# Fitting a nanobody to a PilZ domain

A glutamate sits on a strand of this target, a PilZ domain-containing protein from Qipengyuania, close to a loop carrying phenylalanines. Our starting binder, a nanobody of 114 residues, reaches this patch with CDR2, while CDR1, CDR3 and the framework meet the surrounding surface.

Target sequence: MTLQQRTFDRAASNLVIDCIVLRRRERAILCDISASGCRMELFDGFVQLGSTIIFELDERLAFAGEVVWTRGGEAGVQFTKPLPASIMTALEM

Starting nanobody: DVQLQESGGGLVQAGGSLRLSCAASGSISSFELMGWWRQAPGKEREFVARIINNGRIYLADSVKGRFTISIDSAENTLALQMNRLKPEDTAVYYCFAYRGRNYWGQGTQVTVSS

The predicted pose of the binder on its target:
Amino acid sequence: MTLQQRTFDRAASNLVIDCIVLRRRERAILCDISASGCRMELFDGFVQLGSTIIFELDERLAFAGEVVWTRGGEAGVQFTKPLPASIMTALEM
Amino acid sequence: DVQLQESGGGLVQAGGSLRLSCAASGSISSFELMGWWRQAPGKEREFVARIINNGRIYLADSVKGRFTISIDSAENTLALQMNRLKPEDTAVYYCFAYRGRNYWGQGTQVTVSS
Repeated sequence: MTLQQRTFDRAASNLVIDCIVLRRRERAILCDISASGCRMELFDGFVQLGSTIIFELDERLAFAGEVVWTRGGEAGVQFTKPLPASIMTALEM
Repeated sequence: DVQLQESGGGLVQAGGSLRLSCAASGSISSFELMGWWRQAPGKEREFVARIINNGRIYLADSVKGRFTISIDSAENTLALQMNRLKPEDTAVYYCFAYRGRNYWGQGTQVTVSS
């Protein structure tokens, strides 16, 4: 396994993260995370197509994305900018 | 200190079924999120299914329609019902649970023969 094929997916797909949706603080579960996007689900409620979501990490690092599809209780998010290496590293937490 | 223990793995013919169980050392209803991952030989780990404390379920596309995740309150276990198994489902299956932090089981082998 190369250094770039880390076990990141294990921790990241169980990632419970705070986010801001329509000025409300929510908790989300992220999976299938890449530098350009992710799949997500809120613990409570749903997001709507076109919504902006701000994800907050433990270190107060944040990144944002837009909901580009919804299906049942899950949503696909395209990040506003590709995630920088620092955020990708933090997501391995 | 939470301990998770998987059971129910084994050898099964393609098209068959298996039911995996994951026992927790405390009340299973206390977890906010539980689920299953798997890892086939020589491959990266793959998400399989999760259930959150409000009962909502998410399944990986590769297992939708074939696998069902549930909590068995009487047995205090998380279950994964696997139907119409394919050789591609061969893997070690890991239980996970979240309550303030992630907890992992040690895994159970599932082998699907053609």

Every structure and outcome here comes from computation, and none from experiment. Numbering runs sequentially along each chain and follows no antibody scheme. Substitutions are always in the nanobody, and each mutant is built on, and compared with, the current lead.

## Around the target's strands

Binder R50 in CDR2 packs on target I29 and forms a salt bridge with E41, while F96 in CDR3 rests on target N14. Does R50W with F96D tend to improve or spoil predicted binding?

Result: It tends to spoil it. No reliable pose emerges. Losing the charge pair with E41 is a plausible cause, though the substitutions cannot be separated.

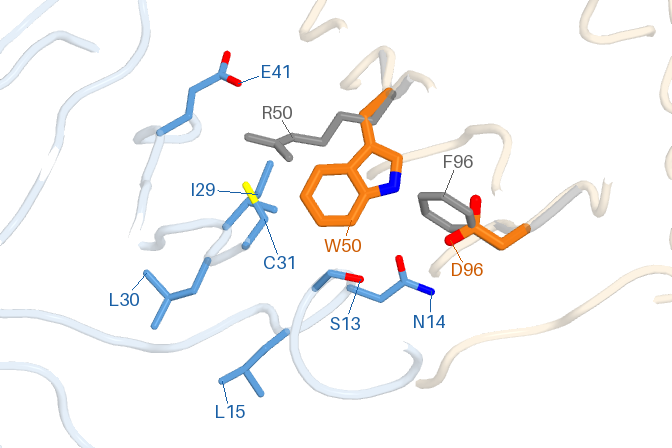
R50W and F96D near target N14, I29 and E41, with old side chains gray, new ones orange and target residues blue. Dashes in these pictures mark polar contacts in a single prediction; the text counts only contacts that most of the models share.

Binder E32 in CDR1 pairs with target R27, while I52 and Y58 in CDR2 lie against target F43 and E74. Is the E32R, I52G, Y58H mutant a stronger or weaker predicted binder?

Result: Weaker. Its placement is uncertain. Arginine would face another positive charge and glycine leaves nothing to pack, so either could contribute.

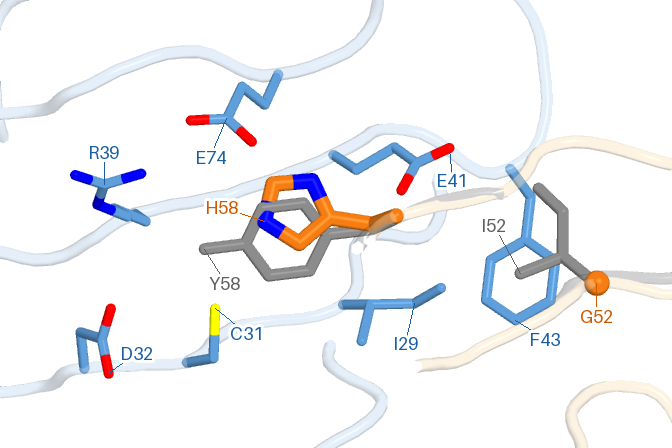
Y58H and I52G near target F43 and E74.

Binder L33 in CDR1 touches target I29, and Y98 in CDR3 touches target V16. How does predicted affinity change with L33F and Y98T?

Result: It falls, and the model cannot settle on a pose. Phenylalanine may crowd I29, or threonine may be too short to cover V16.

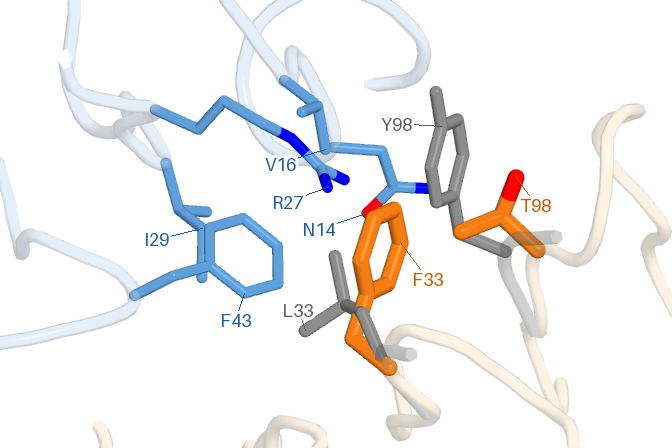
L33F and Y98T near target V16 and I29.

## CDR2 and its neighbors

Binder Y58 packs on target E74. Does Y58R improve or spoil modelled binding?

Result: It improves it, and this mutant becomes the current lead. R58 still packs on E74, adds salt bridges to E41 and E74, and hydrogen-bonds to the target's G72 backbone, although binder W104 loses touch with N14. A positive charge probably suits this acidic patch.

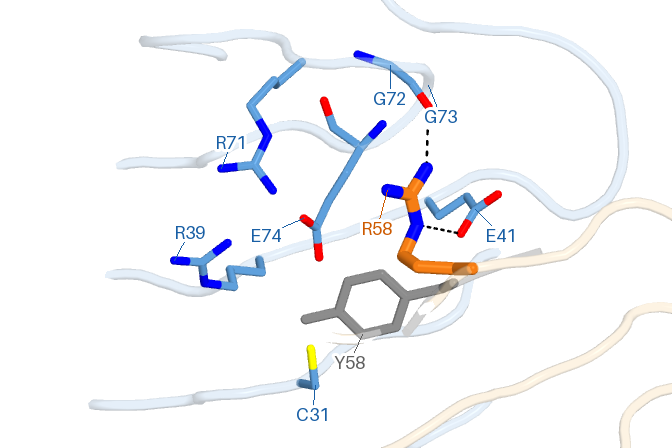
Y58R near target E41, G72 and E74.

Binder R56 in CDR2 packs against target E41, forms a salt bridge with it, and hydrogen-bonds to the backbone of L42 and F43. Is R56L predicted to bind more strongly or more weakly?

Result: Far more weakly, with no dependable pose. Leucine offers neither charge nor side-chain hydrogen bonds, which likely explains the loss.

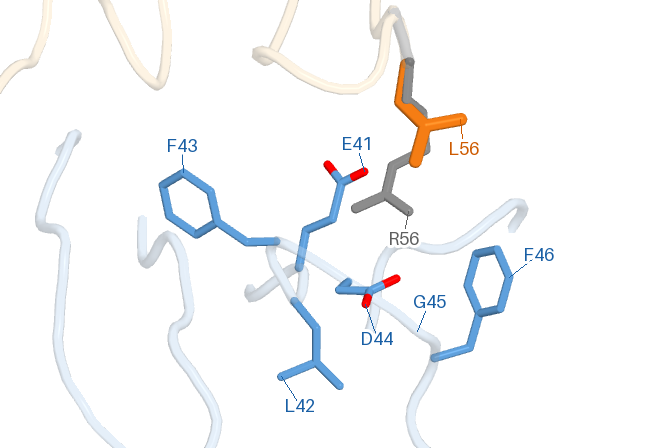
R56L near target E41, L42 and F43.

Over in CDR3, binder Y98 rests on target V16. What does Y98R do to predicted affinity?

Result: It falls, and the binding mode is unclear. A charged group is probably a poor partner for valine, especially with target R27 nearby.

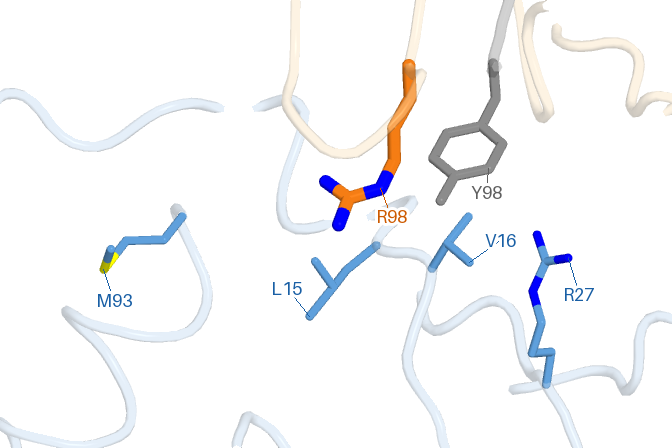
Y98R near target V16 and R27.

Binder R56 holds target E41 and the adjoining backbone, while N102 in CDR3 hydrogen-bonds to the backbone of target N14. Do R56S and N102Q help or harm predicted binding?

Result: They harm it greatly, leaving no trustworthy pose. Serine's short reach is the likely problem, given R56L, but N102Q may contribute.

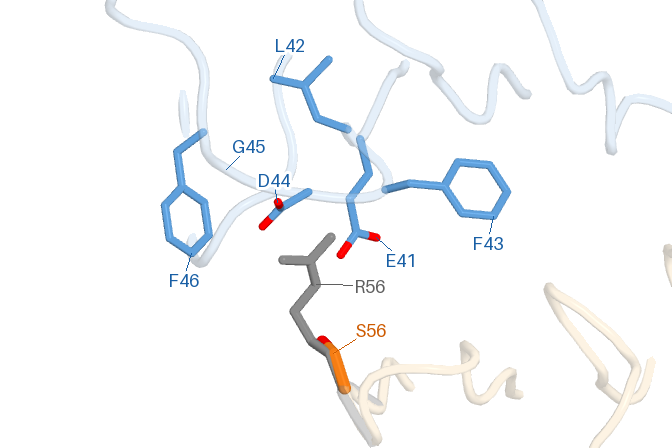
R56S near target E41, L42 and F43.

Binder E32 pairs with target R27, R56 with E41, and R58 with E41 and E74. Is the E32T, R56Q, R58S mutant stronger or weaker in the model?

Result: Far weaker, and it cannot be placed with confidence. Removing all these charge pairs together is probably too costly.

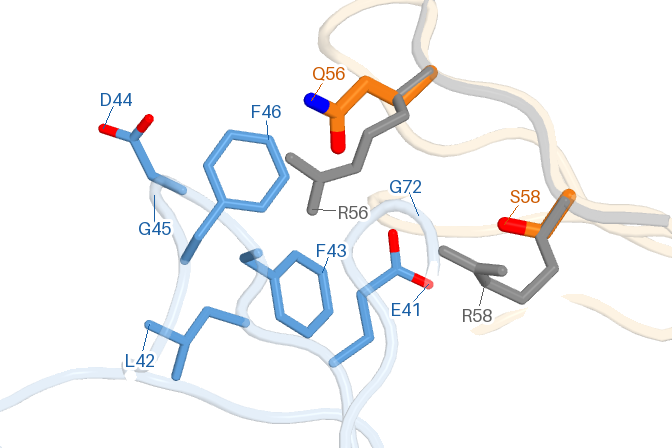
R56Q and R58S near target E41, F43 and G72.

Binder R50 and R56 both form salt bridges with target E41, and R50 also touches I29. Where does predicted affinity go with R50G and R56H?

Result: It falls sharply, with no convincing pose. Glycine has no side chain and histidine is shorter and mostly neutral, so E41 presumably loses much of its support.

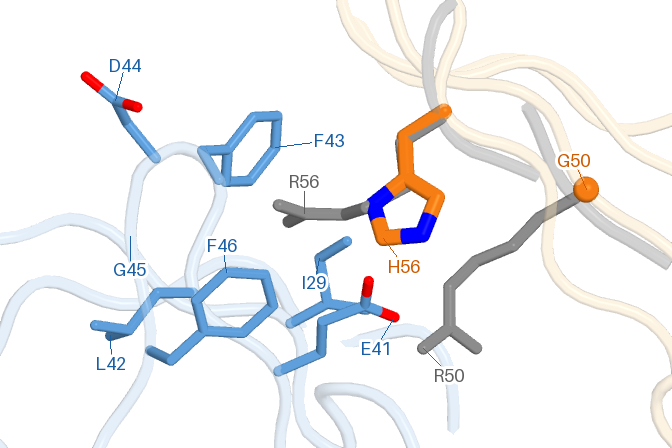
R56H and R50G near target I29, E41 and F43.

## The N14 and F43 loops

Binder S29 in CDR1 has no lasting target contact, and F96 packs on target N14. Do S29L and F96N improve or spoil predicted binding?

Result: They improve it, and both enter the current lead. N96 hydrogen-bonds to N14, while L29 still makes no consistent contact. Binder E32, R45 and W104 gain contacts with target F43, A12 and S13, respectively, while the I52 contact with I29 and the D61 salt bridge to target R71 disappear. A polar partner may suit N14, though S29L could act indirectly.

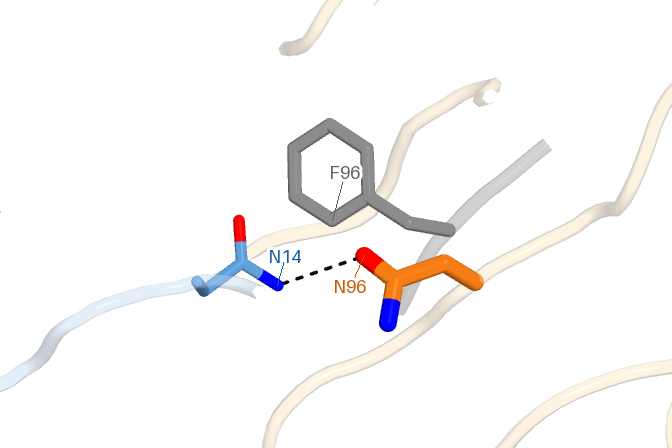
F96N beside target N14.

In CDR2, binder N54 hydrogen-bonds to the target's F43 backbone, and R56 engages E41, L42 and F46. Y98 covers target V16. Is the N54L, R56Q, Y98M mutant a stronger or weaker predicted binder?

Result: Weaker. Q56 hydrogen-bonds to E41 and the L42 backbone but cannot form a salt bridge. L54 loses steady contact, binder N53 takes up bonding to the F43 backbone, and M98 still covers V16. The missing charge may matter most.

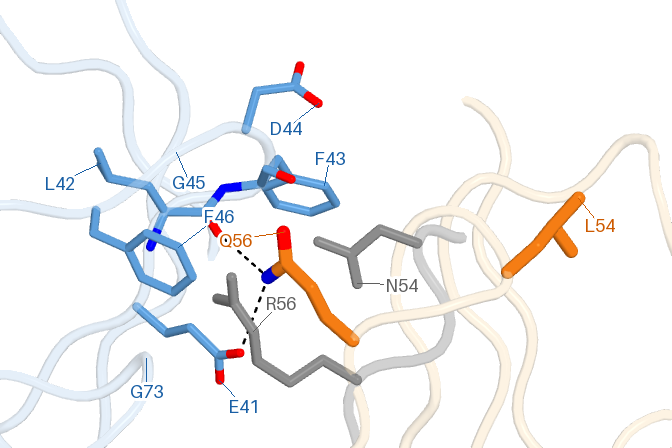
R56Q and N54L near target E41, L42 and F43.

Binder N53 in CDR2 only grazes target F43. How does predicted affinity respond to N53D?

Result: It holds about steady, and the current lead stays. D53 has no lasting contact. Binder N102 gains packing on N14, while E32 loses it on F43. This position seems peripheral.

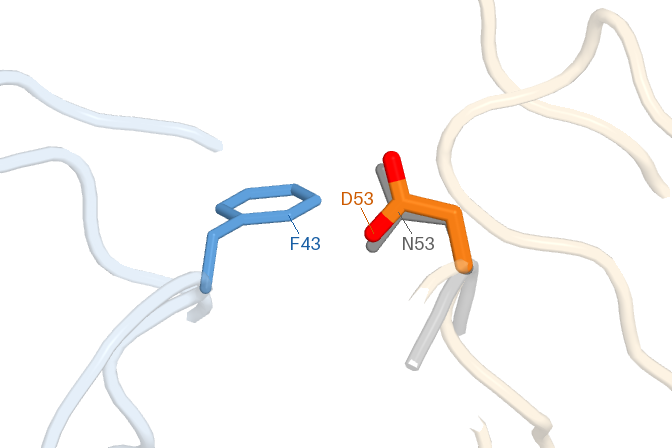
N53D beside target F43.

Binder I52 packs on target F43, and N96 hydrogen-bonds to target N14. Do I52L and N96D help or harm modelled binding?

Result: They help, and both are carried forward. L52 touches I29 as well as F43, D96 keeps the bond to N14, and binder R50 adds its own. R45 and R58 gain contacts with target A12 and G72, but R58 loses its E74 salt bridge, and E32 and L33 leave F43. Leucine may fit this hydrophobic patch better, though neither substitution is tested alone. Aspartate's acceptance here points suspicion at R50W in the first mutant.

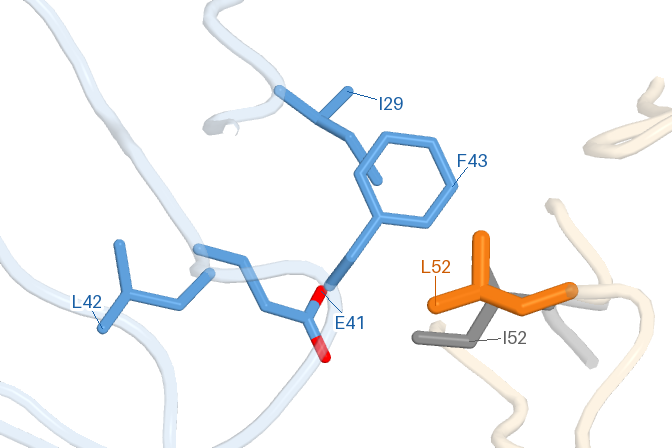
I52L near target I29 and F43.

## Across the whole site

Binder L33 packs on target N14 and I29, R58 engages E41, G72 and E74, and D96 bonds to N14. Is the L33I, R58S, D96E mutant predicted to be stronger or weaker?

Result: Stronger, and it becomes the current lead. I33 also reaches F43, while E96 packs on N14 and bonds to both its side chain and backbone, probably thanks to its extra length. S58 hydrogen-bonds to E41. Binder R50 picks up a salt bridge to E74, perhaps making R58 dispensable, though R50 leaves I29 and L52 leaves F43. No single substitution can claim the gain.

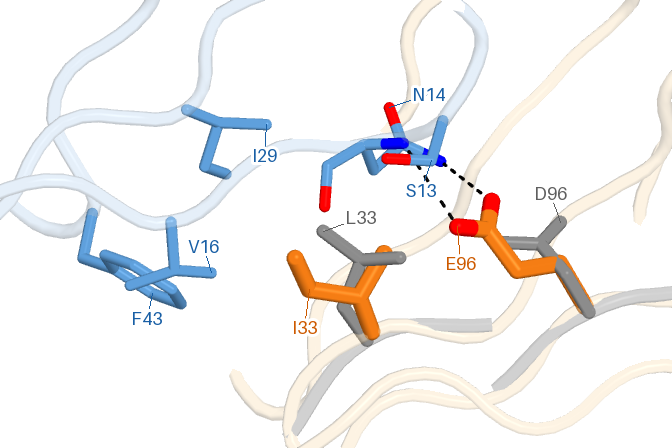
L33I and D96E near target N14, I29 and F43.

Binder I33 touches target N14, I29 and F43, and S58 bonds to E41. What happens to predicted affinity when I33L and S58Y restore the starting residues?

Result: It falls steeply. L33 misses F43, and binder R56 loses its bond to the target's G45 backbone. Yet Y58 packs on E41, G73 and E74 and bonds to the G73 and E74 backbone, while framework F47 and Q106 gain contacts with target C31 and L3. The ring may disturb R56, but the contacts do not explain so large a drop.

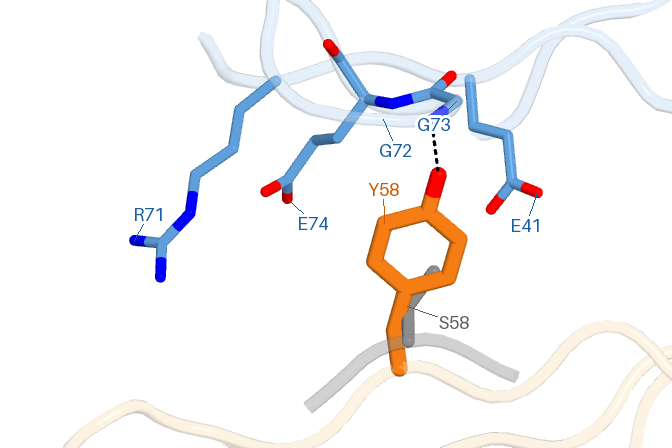
S58Y near target E41, G73 and E74.

Binder E32 pairs with target R27 and touches F43, L52 packs on I29, and N102 bonds to the N14 backbone. Do E32R, L52K and N102R improve or spoil predicted binding?

Result: They spoil it badly, and no reliable pose remains. Repulsion from R27 and a charge against hydrophobic I29 are both plausible causes.

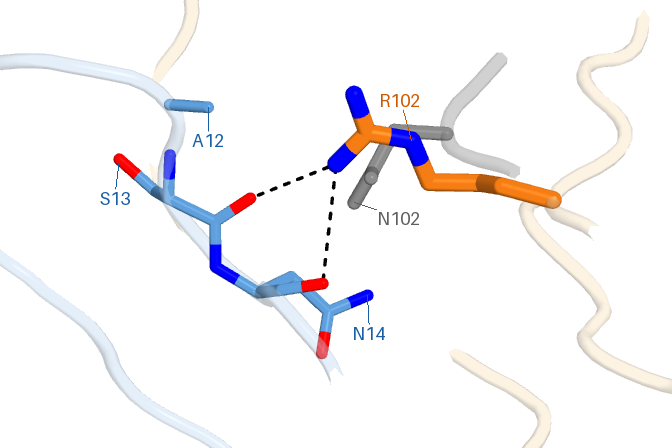
N102R near target A12, S13 and N14.

## What this target wants

The best design is the L33I, R58S, D96E mutant, which differs from the start by S29L, L33I, I52L, Y58S and F96E. It has a confidently modelled interface and is predicted to bind far better than the starting nanobody.

Final sequence: DVQLQESGGGLVQAGGSLRLSCAASGSILSFEIMGWWRQAPGKEREFVARILNNGRISLADSVKGRFTISIDSAENTLALQMNRLKPEDTAVYYCEAYRGRNYWGQGTQVTVSS

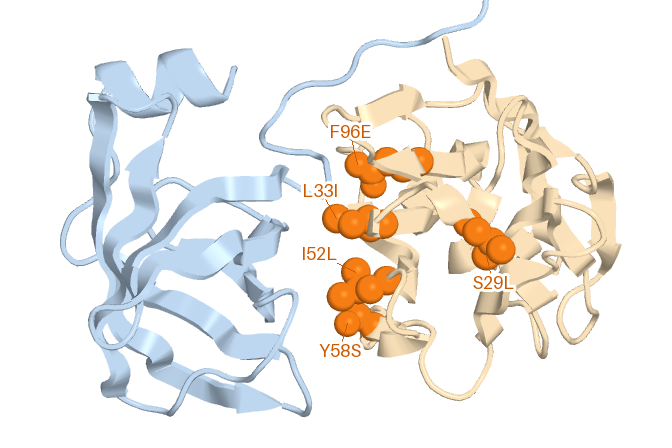
The final complex, with the target pale blue, the binder pale orange and side chains that differ from the start as orange spheres.

The predictions favor arginines at binder positions 50 and 56, facing target E41 and E74. R56 has the clearest support, since every mutant replacing it fares worse. At 58, arginine beats tyrosine directly, while serine works in the final combination.

They also favor aliphatic side chains at 33 and 52 against target I29 and F43, and a hydrogen-bond acceptor at 96 for target N14, with glutamate in the best design. That design retains E32 opposite target R27, Y98 over V16, and asparagines at 54 and 102 for backbone bonds. Framework W37, R45, Y94 and W104 cover the target's N-terminal stretch.

The predictions argue against removing the charge at 56 or placing arginine at 98. On evidence from combined substitutions only, they also discourage positive charges at 32 and 52, and aromatic rings at 33 and 50.